# A nanobody against a peptidase S26 domain-containing protein

The target is a peptidase S26 domain-containing protein from an Actinomycetes bacterium, possibly shown here as a single domain.

Target sequence: MLVRALAVLLRPVVRRIEVVGVSMIPTYRPGEYVWAVRRWRPLRASVVVIVPLPEDRSREIMKRVETVTDQGVWLVGDNAQASTDSRSFGVVPIGAIRWLAYPQRLAIPNPA

Starting nanobody (VHH): QVQLQESGGGLVQAGGSLRLSCAASGSISSIAVVTWYRQAPGKQREWVATMFTKDKILYASSVEGRFTLSRDNAKNTVYLQMNSLKPEDTAVYYCNLFQDGTKYWGQGTQVTVSS

Modelled complex:
């Protein structure tokens, strides 16, 4: 009873997400699961976030923060060749970034 | 309210240099984000460089070390210095400005690099 009630209360702040697409390879691979945790800290470079796609807010994307500015955040995928990110849609407002991905992982260079 | 005009494009031999300018009709905020893109015939638009501050500039790997992005806030102008130009740099170059929640685009300037 108490554990189930606590889990219900925690749904607005934590959820399980399957990674789809290839934009974060090799750091995150399609088919693996991550936790989306409500943003609890200021954003900084290298943090991996989950955010609505700016052109279609019904879809979510997972990207890495490259740069935080006063105008917002510059997002990039770890797989530069297969990522639609801020290089296409520009700066993302800080207020749009409500979720952090866990586990957080450092970017891994793509093997040849 | 801000209108952008690119200039400085033209025809240049490989190994040459060009300086592109992006002049704004209104004030450019000191925190505005400036981006250059380029598009070659038959290809998708390609990101070239983005300036967040005078000390934080990102370049595409294909141009890093050859291109330099700068700004002159007194003249409301952004510059893209392009050195060691290659035929693959041939494209229409576009300036983009993001400030106060709004994106502004220029009309583009043609750069042609002959071998």
């Amino acid at each position: 009873m108490l554990v189930r009630a606590l889990a219900v209360l925690l749904r607005p702040v934590v959820r399980r997400i399957e990674v789809v697409g290839v934009s974060m390879i090799p750091t995150y691979r399609p088919g693996e699961y991550v936790w989306a945790v409500r943003r609890w800290r200021p954003l900084r470079a290298s943090v991996v976030v989950i955010v609505p796609l700016p052109e279609d807010r019904s879809r979510e994307i997972m990207k890495r923060v490259e740069t935080v500015t006063d105008q917002g955040v510059w997002l990039v995928g770890d797989n530069a060749q297969a990522s639609t990110d801020s290089r296409s849609f520009g700066v993302v407002p800080i207020g749009a970034i409500r979720w952090l991905a866990y586990p957080q992982r450092l970017a891994i260079p793509n093997p040849a | 309210q801000v209108q952008l005009q690119e200039s400085g494009g033209g025809l240049v031999q490989a190994g040459g240099s060009l300086r592109l300018s992006c002049a704004a009709s209104g004030s450019i905020s000191s925190i505005a984000v400036v981006t250059w893109y380029r598009q070659a015939p038959g290809k998708q638009r390609e990101w070239v460089a983005t300036m967040f501050t005078k000390d934080k500039i990102l370049y595409a790997s294909s141009v890093e070390g050859r291109f330099t992005l700068s700004r002159d806030n007194a003249k409301n102008t952004v510059y893209l210095q392009m050195n060691s130009l290659k035929p693959e740099d041939t494209a229409v170059y576009y300036c983009n400005l993001f400030q106060d929640g709004t994106k502004y685009w220029g009309q583009g300037t043609q750069v042609t690099v002959s071998s």

Structures and changes in binding all come from computation, and no measurement has confirmed them. Residues are numbered sequentially along each chain, without an antibody numbering scheme. Every mutation is in the binder, and each variant is built from, and compared with, the best design so far.

## The site

The target offers strand residues Glu66, Thr67, Thr69 and Trp74, loop residues Asp70, Gln71, Gly90 and Val91, and a helical stretch containing Arg87 and Phe89.

The binder's CDR1 sets Ile31 against target Asp70 and Gln71, and Val33 against target Gln71 and Val91. CDR2 covers the strands with Thr50, Phe52, Lys56 and Leu58. In CDR3, Phe98 rests on target Gln71 and Val91, while Asp100 and Lys103 contribute hydrogen bonds. From the framework, Tyr37 and Trp47 reach target Arg87.

## The CDR1 and CDR3 contacts

The first variant, p.Val34Ile with p.Lys103Trp, is predicted to weaken binding. Binder position 34 has no lasting contact with either side chain. Lys103 donates a hydrogen bond to the backbone of target Phe89, whereas tryptophan only grazes Phe89, Gly90 and Val91. The large ring seems a poor exchange for that bond.

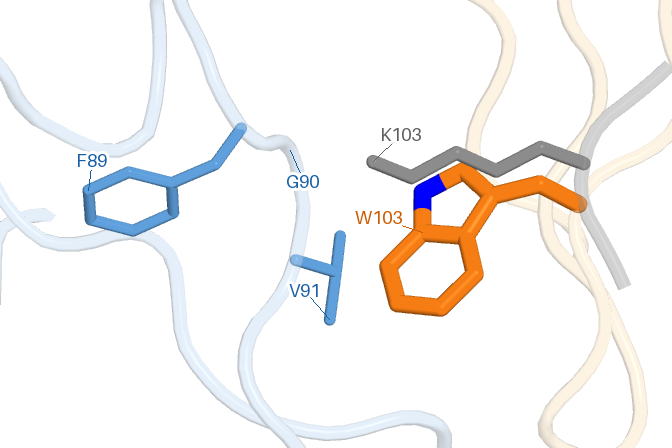
Close-up of p.Lys103Trp by target Phe89, Gly90 and Val91, with the old side chain gray, the new one orange and target residues blue. These views use one predicted model apiece and draw its polar contacts as dashes; some don't hold up in repeat predictions, and the text doesn't count them.

The combination of p.Ile31Met and p.Val33Phe is strongly disfavored by the calculation. Both original side chains lie against target Gln71, but the variant cannot be placed reliably, so its contacts are unknown. Phenylalanine may be too bulky for valine's space.

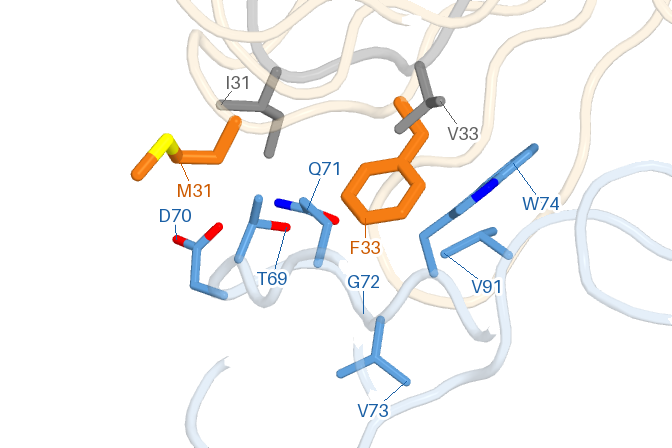
Close-up of p.Val33Phe and p.Ile31Met near target Asp70, Gln71, Trp74 and Val91.

With p.Ile31Asn and p.Thr50Trp, the nanobody is expected to be a much weaker binder. Again, no dependable binding mode emerges. Binder Thr50 normally sits against target Trp74, where a second indole ring could cause crowding, although the pair does not separate the two effects.

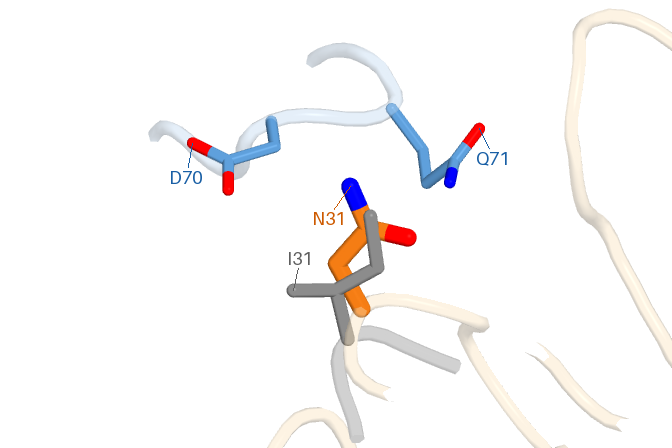
Close-up of p.Ile31Asn beside target Asp70 and Gln71.

## CDR2 and the target's strands

Pairing p.Thr50Ile with p.Lys56Arg is predicted to be highly deleterious. Isoleucine still meets target Trp74. Arginine preserves the lysine's salt bridge to target Glu66 and adds a hydrogen bond to target Thr67. These contacts do not explain the decline.

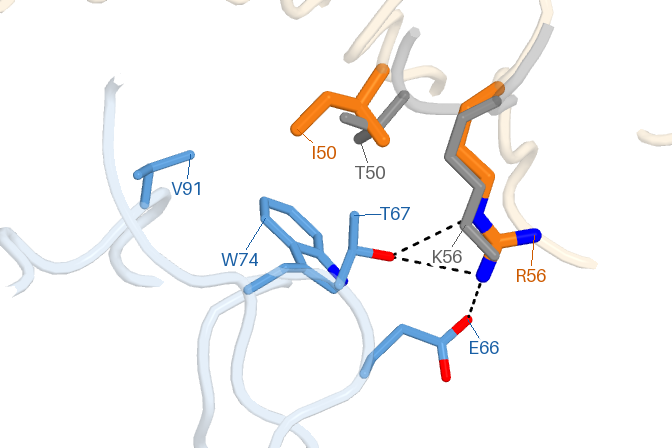
Close-up of p.Lys56Arg and p.Thr50Ile with target Glu66, Thr67, Trp74 and Val91.

The related pair p.Thr50Asn and p.Lys56Arg is disfavored by the calculation, though less severely. Asparagine stays against target Trp74, and arginine bonds to target Glu66 and Thr67 as in the previous variant, also leaning on Thr67. The two variants differ only at binder position 50, so polar asparagine appears less costly there than isoleucine in this background.

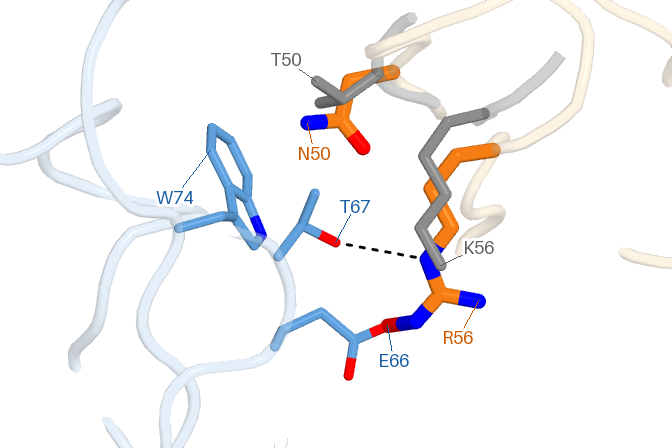
Close-up of p.Lys56Arg and p.Thr50Asn with target Glu66, Thr67 and Trp74.

A variant carrying p.Phe52Leu and p.Lys103Trp is expected to be a weaker binder. Leucine reaches target Thr67, Thr69 and Trp74, as phenylalanine does, and binder Leu58 gains contact with Trp74. Tryptophan rests on target Gly90 but gives up the bond to the Phe89 backbone. Either that loss or the smaller surface of leucine could be responsible.

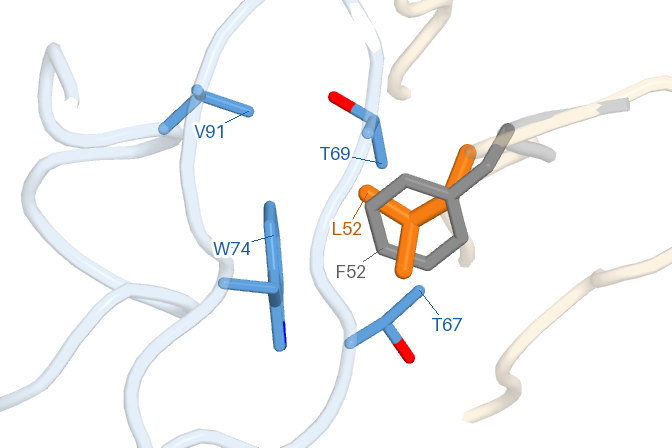
Close-up of p.Phe52Leu among target Thr67, Thr69, Trp74 and Val91.

Together, p.Val33Tyr and p.Thr50Ser are predicted to weaken binding sharply. The modelled complex is too uncertain to yield contacts. Tyrosine brings a large ring to the spot facing target Gln71 and Val91, while serine removes a methyl group beside target Trp74, and either could spoil a close fit.

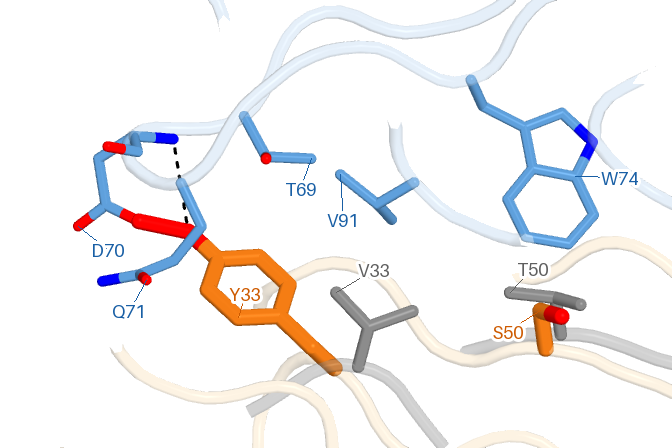
Close-up of p.Val33Tyr and p.Thr50Ser near target Gln71, Trp74 and Val91.

The mutations p.Leu58Val and p.Lys103Gln are jointly predicted to be deleterious. The shorter valine hardly reaches target Glu66, and binder Lys56 loses its salt bridge to that residue. Glutamine only brushes target Phe89 and Gly90, without lysine's hydrogen bond. Both positions seem to need their reach.

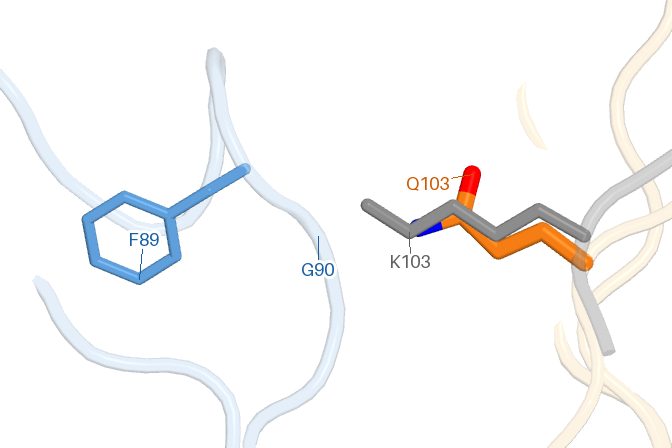
Close-up of p.Lys103Gln by target Phe89 and Gly90.

The calculation strongly disfavors p.Thr50Ser combined with p.Leu58Val. Each trims a side chain, one facing target Trp74 and the other target Glu66, and the nanobody finds no convincing placement. Extra room is evidently no remedy in this pairing, perhaps because it leaves gaps beneath CDR2.

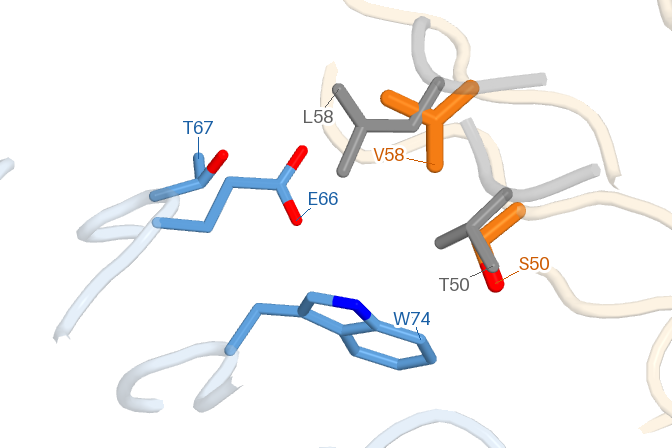
Close-up of p.Leu58Val and p.Thr50Ser near target Glu66, Thr67 and Trp74.

Introducing p.Phe52Leu with p.Leu58Glu is predicted to weaken binding. Leucine again retains the phenylalanine's partners, and binder Thr53 comes to touch target Thr69. The new glutamate, however, places a negative charge close to target Glu66, and repulsion is a plausible part of the cost.

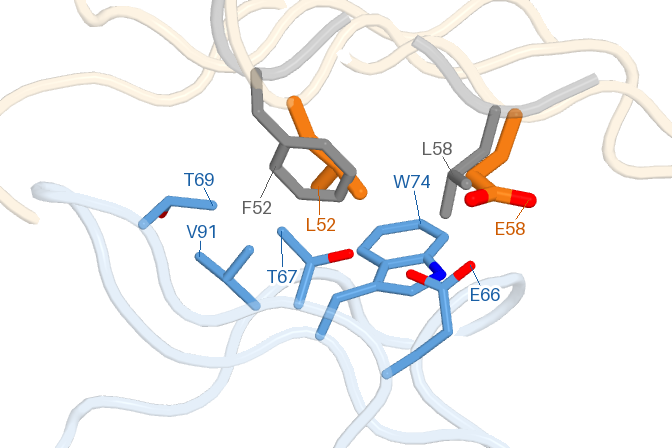
Close-up of p.Phe52Leu and p.Leu58Glu with target Glu66, Thr67, Thr69 and Trp74.

## Around target Gln71 and Trp74

The pair p.Ile31Asn and p.Asp100Asn is predicted to strengthen binding. Asn31 keeps isoleucine's contact with target Asp70 and Gln71 and adds a hydrogen bond to Gln71. Asn100 retains the backbone hydrogen bond to Gln71 while shedding a negative charge, which may suit a loop containing an aspartate. Either mutation could contribute, and both are carried forward in the new best design so far. The result also points to tryptophan as the likelier problem in the earlier Asn31 variant.

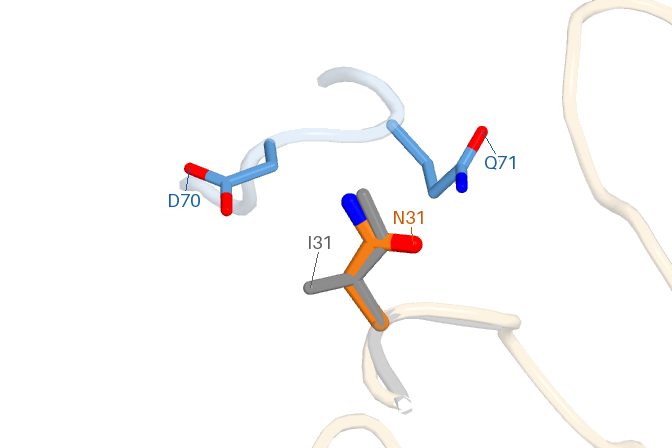
Close-up of p.Ile31Asn with target Asp70 and Gln71.

On this background, p.Thr50Pro with p.Lys56Ser is expected to give a far weaker binder. Proline still contacts target Trp74, but serine cannot form the salt bridge to target Glu66 and scarcely meets Thr67. Farther away, binder Asn31 no longer nestles against target Gln71, and binder Tyr37 loses its hydrogen bond to the backbone of target Arg87. Such scattered losses suggest that the whole nanobody shifts.

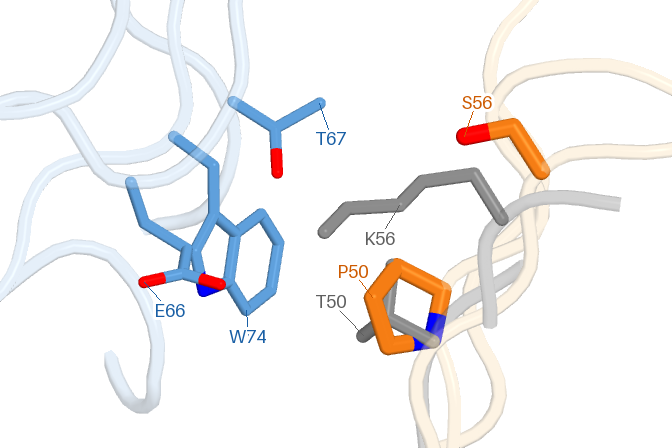
Close-up of p.Lys56Ser and p.Thr50Pro with target Glu66, Thr67 and Trp74.

Combining p.Val33Pro and p.Thr35Asn is predicted to be very deleterious. Proline keeps contact with target Gln71 but not Val91, and binder position 35 remains only marginally in touch with target Trp74. Binder Asn31 also loses its hydrogen bond and close contact with Gln71, possibly because proline's constrained backbone reshapes CDR1.

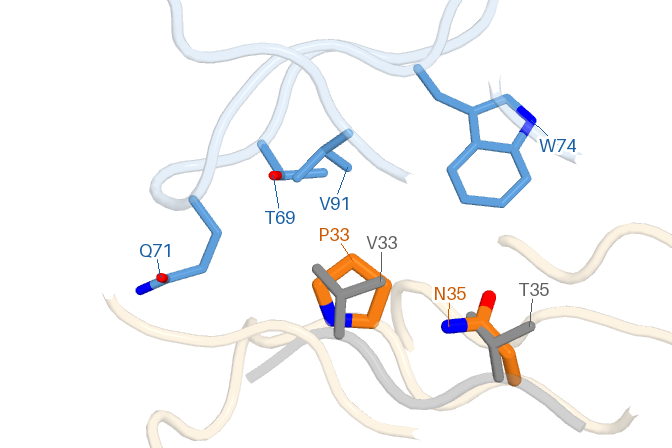
Close-up of p.Val33Pro and p.Thr35Asn near target Thr69, Gln71, Trp74 and Val91.

The variant with p.Asn31Thr and p.Phe98Tyr is favored by the calculation. Threonine maintains the hydrogen bond to target Gln71 and rests against Asp70, though it no longer lies as closely against Gln71. Tyrosine covers target Gln71 and Val91 just as phenylalanine does. No new contact accounts for the gain, and neither mutation can be singled out. Both join Asn100 in the best design so far.

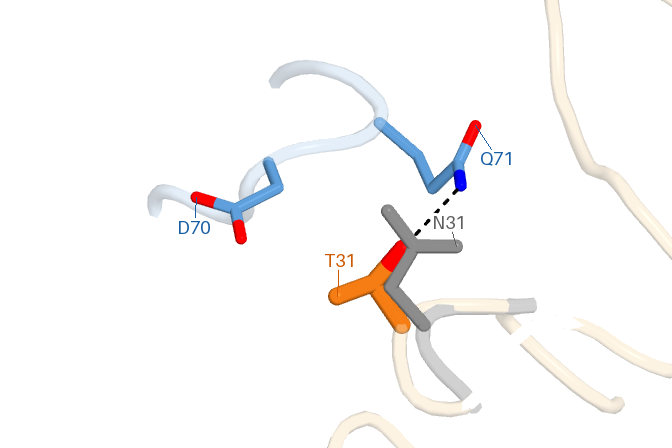
Close-up of p.Asn31Thr with target Asp70 and Gln71.

## The faces toward target Glu66, Trp74 and Val91

Mutations p.Thr50Met and p.Lys56Thr are predicted to weaken binding greatly. The variant has no trustworthy bound arrangement. Chemically, methionine adds length beside target Trp74, while threonine lacks the positive charge that pairs with target Glu66.

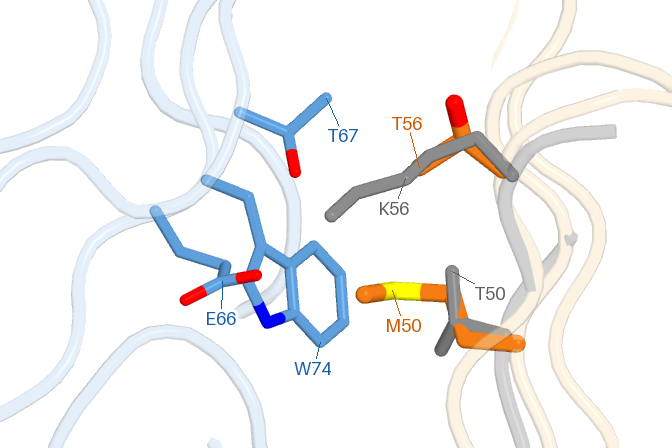
Close-up of p.Lys56Thr and p.Thr50Met, laid onto the earlier design's pose, near target Glu66, Thr67 and Trp74.

The pairing of p.Val33Gln with p.Thr50Lys is heavily disfavored by the calculation. Its position on the target is likewise unresolved. Long polar side chains replace compact ones facing target Val91 and Trp74, where they may be hard to fit and costly to shield from water.

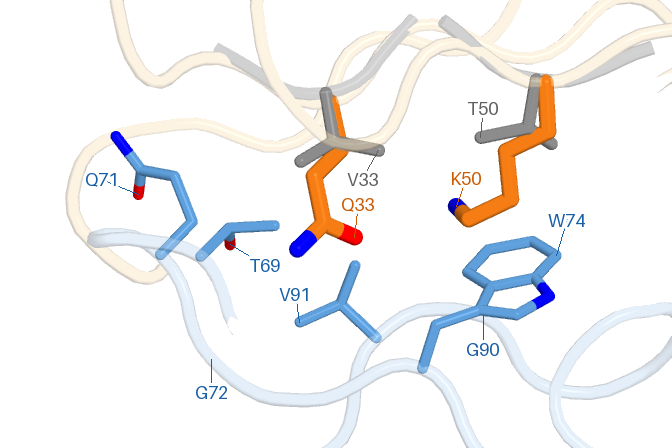
Close-up of p.Val33Gln and p.Thr50Lys, laid onto the earlier design's pose, near target Gln71, Trp74 and Val91.

With p.Leu58Tyr and the reversion p.Asn100Asp, a much weaker binder is expected. Tyrosine contacts target Glu66 and adds a hydrogen bond to Thr67, but the salt bridge from binder Lys56 to Glu66 disappears. Aspartate keeps the backbone bond to target Gln71 while restoring a negative charge. The new hydrogen bond apparently fails to offset the other changes.

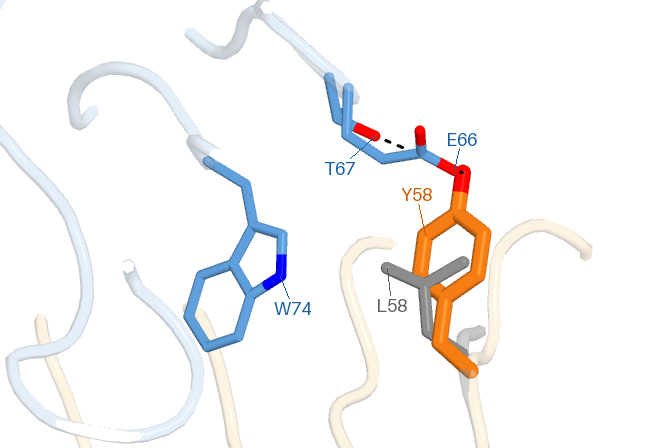
Close-up of p.Leu58Tyr with target Glu66, Thr67 and Trp74.

The combination p.Ala32Ser and p.Tyr98Leu is predicted to be deleterious. Serine loses alanine's faint contact with target Gln71, while leucine still meets target Gln71 and Val91. Binder Gly101 gains a backbone hydrogen bond to Gln71, and binder Leu58 reaches target Trp74, but binder Thr31 loses its bond to Gln71. That loss, or the missing aromatic ring, may outweigh the gains.

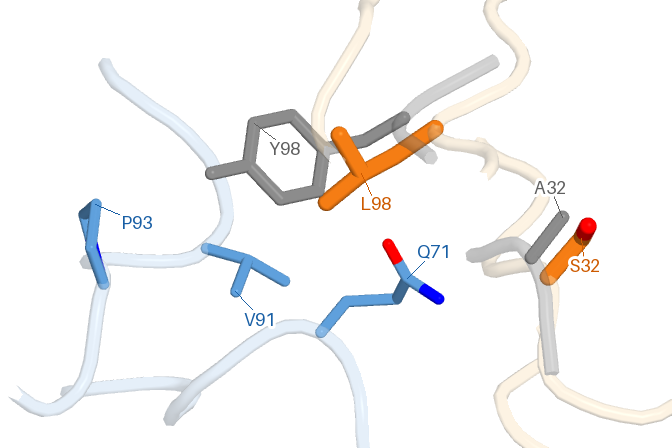
Close-up of p.Tyr98Leu and p.Ala32Ser near target Gln71, Val91 and Pro93.

Making p.Phe52Arg with the reversion p.Tyr98Phe is predicted to weaken binding substantially. Position 98 keeps its partners. Arginine stays against target Trp74 and forms a salt bridge with target Glu66, but leaves Thr67 and Thr69. Binder Lys56 and Leu58 both lose Glu66, and binder Trp47 loses Trp74. The arginine appears to displace an existing charge pair and unsettle its neighbors.

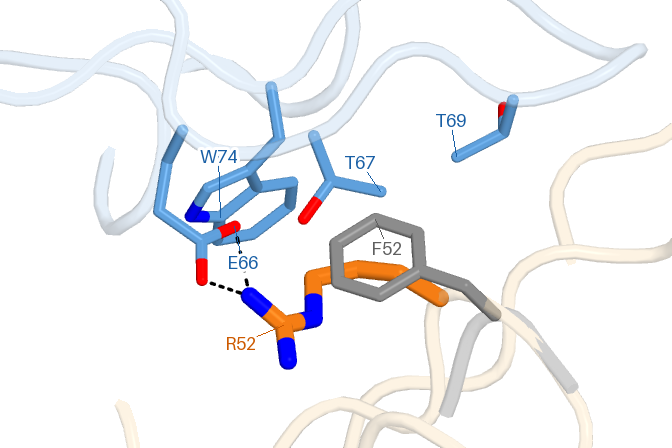
Close-up of p.Phe52Arg with target Glu66, Thr67, Thr69 and Trp74.

## The interface as a whole

The best design overall differs from the start by p.Ile31Thr, p.Phe98Tyr and p.Asp100Asn. It is predicted to be a far stronger binder, with a confidently modelled interface.

Final sequence: QVQLQESGGGLVQAGGSLRLSCAASGSISSTAVVTWYRQAPGKQREWVATMFTKDKILYASSVEGRFTLSRDNAKNTVYLQMNSLKPEDTAVYYCNLYQNGTKYWGQGTQVTVSS

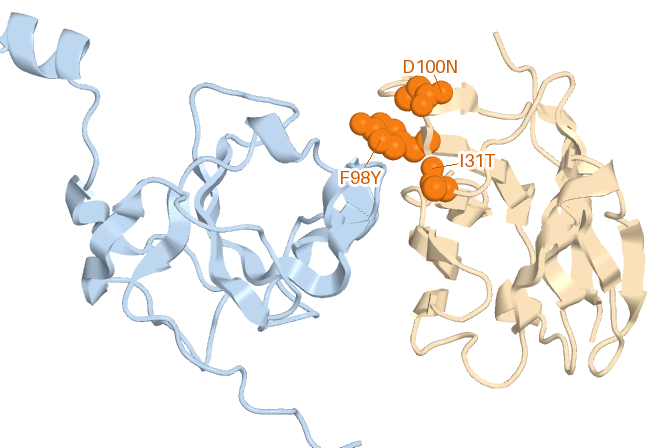
The whole final complex, with the target pale blue, the binder pale orange and side chains that differ from the start as orange spheres.

Around target Asp70, Gln71 and Val91, the predictions favor a small hydrogen-bonding side chain at binder position 31, compact Val33, an aromatic ring at 98 and neutral asparagine at 100. Because mutations come in pairs, these preferences are inferences.

Over the target's strands, they favor the original CDR2: Thr50 against Trp74, aromatic Phe52 across Thr67, Thr69 and Trp74, and positively charged Lys56 paired with Glu66, with Leu58 alongside. Binder Trp47 adds contact with target Trp74 and Arg87, and Lys103 supplies the hydrogen bond to the backbone of target Phe89.

The calculation disfavors every variant that replaces binder Val33 or Thr50, usually by a wide margin. It also argues against negative charge beside target Glu66, giving up Lys103, and new contacts that come at the expense of the Lys56 salt bridge.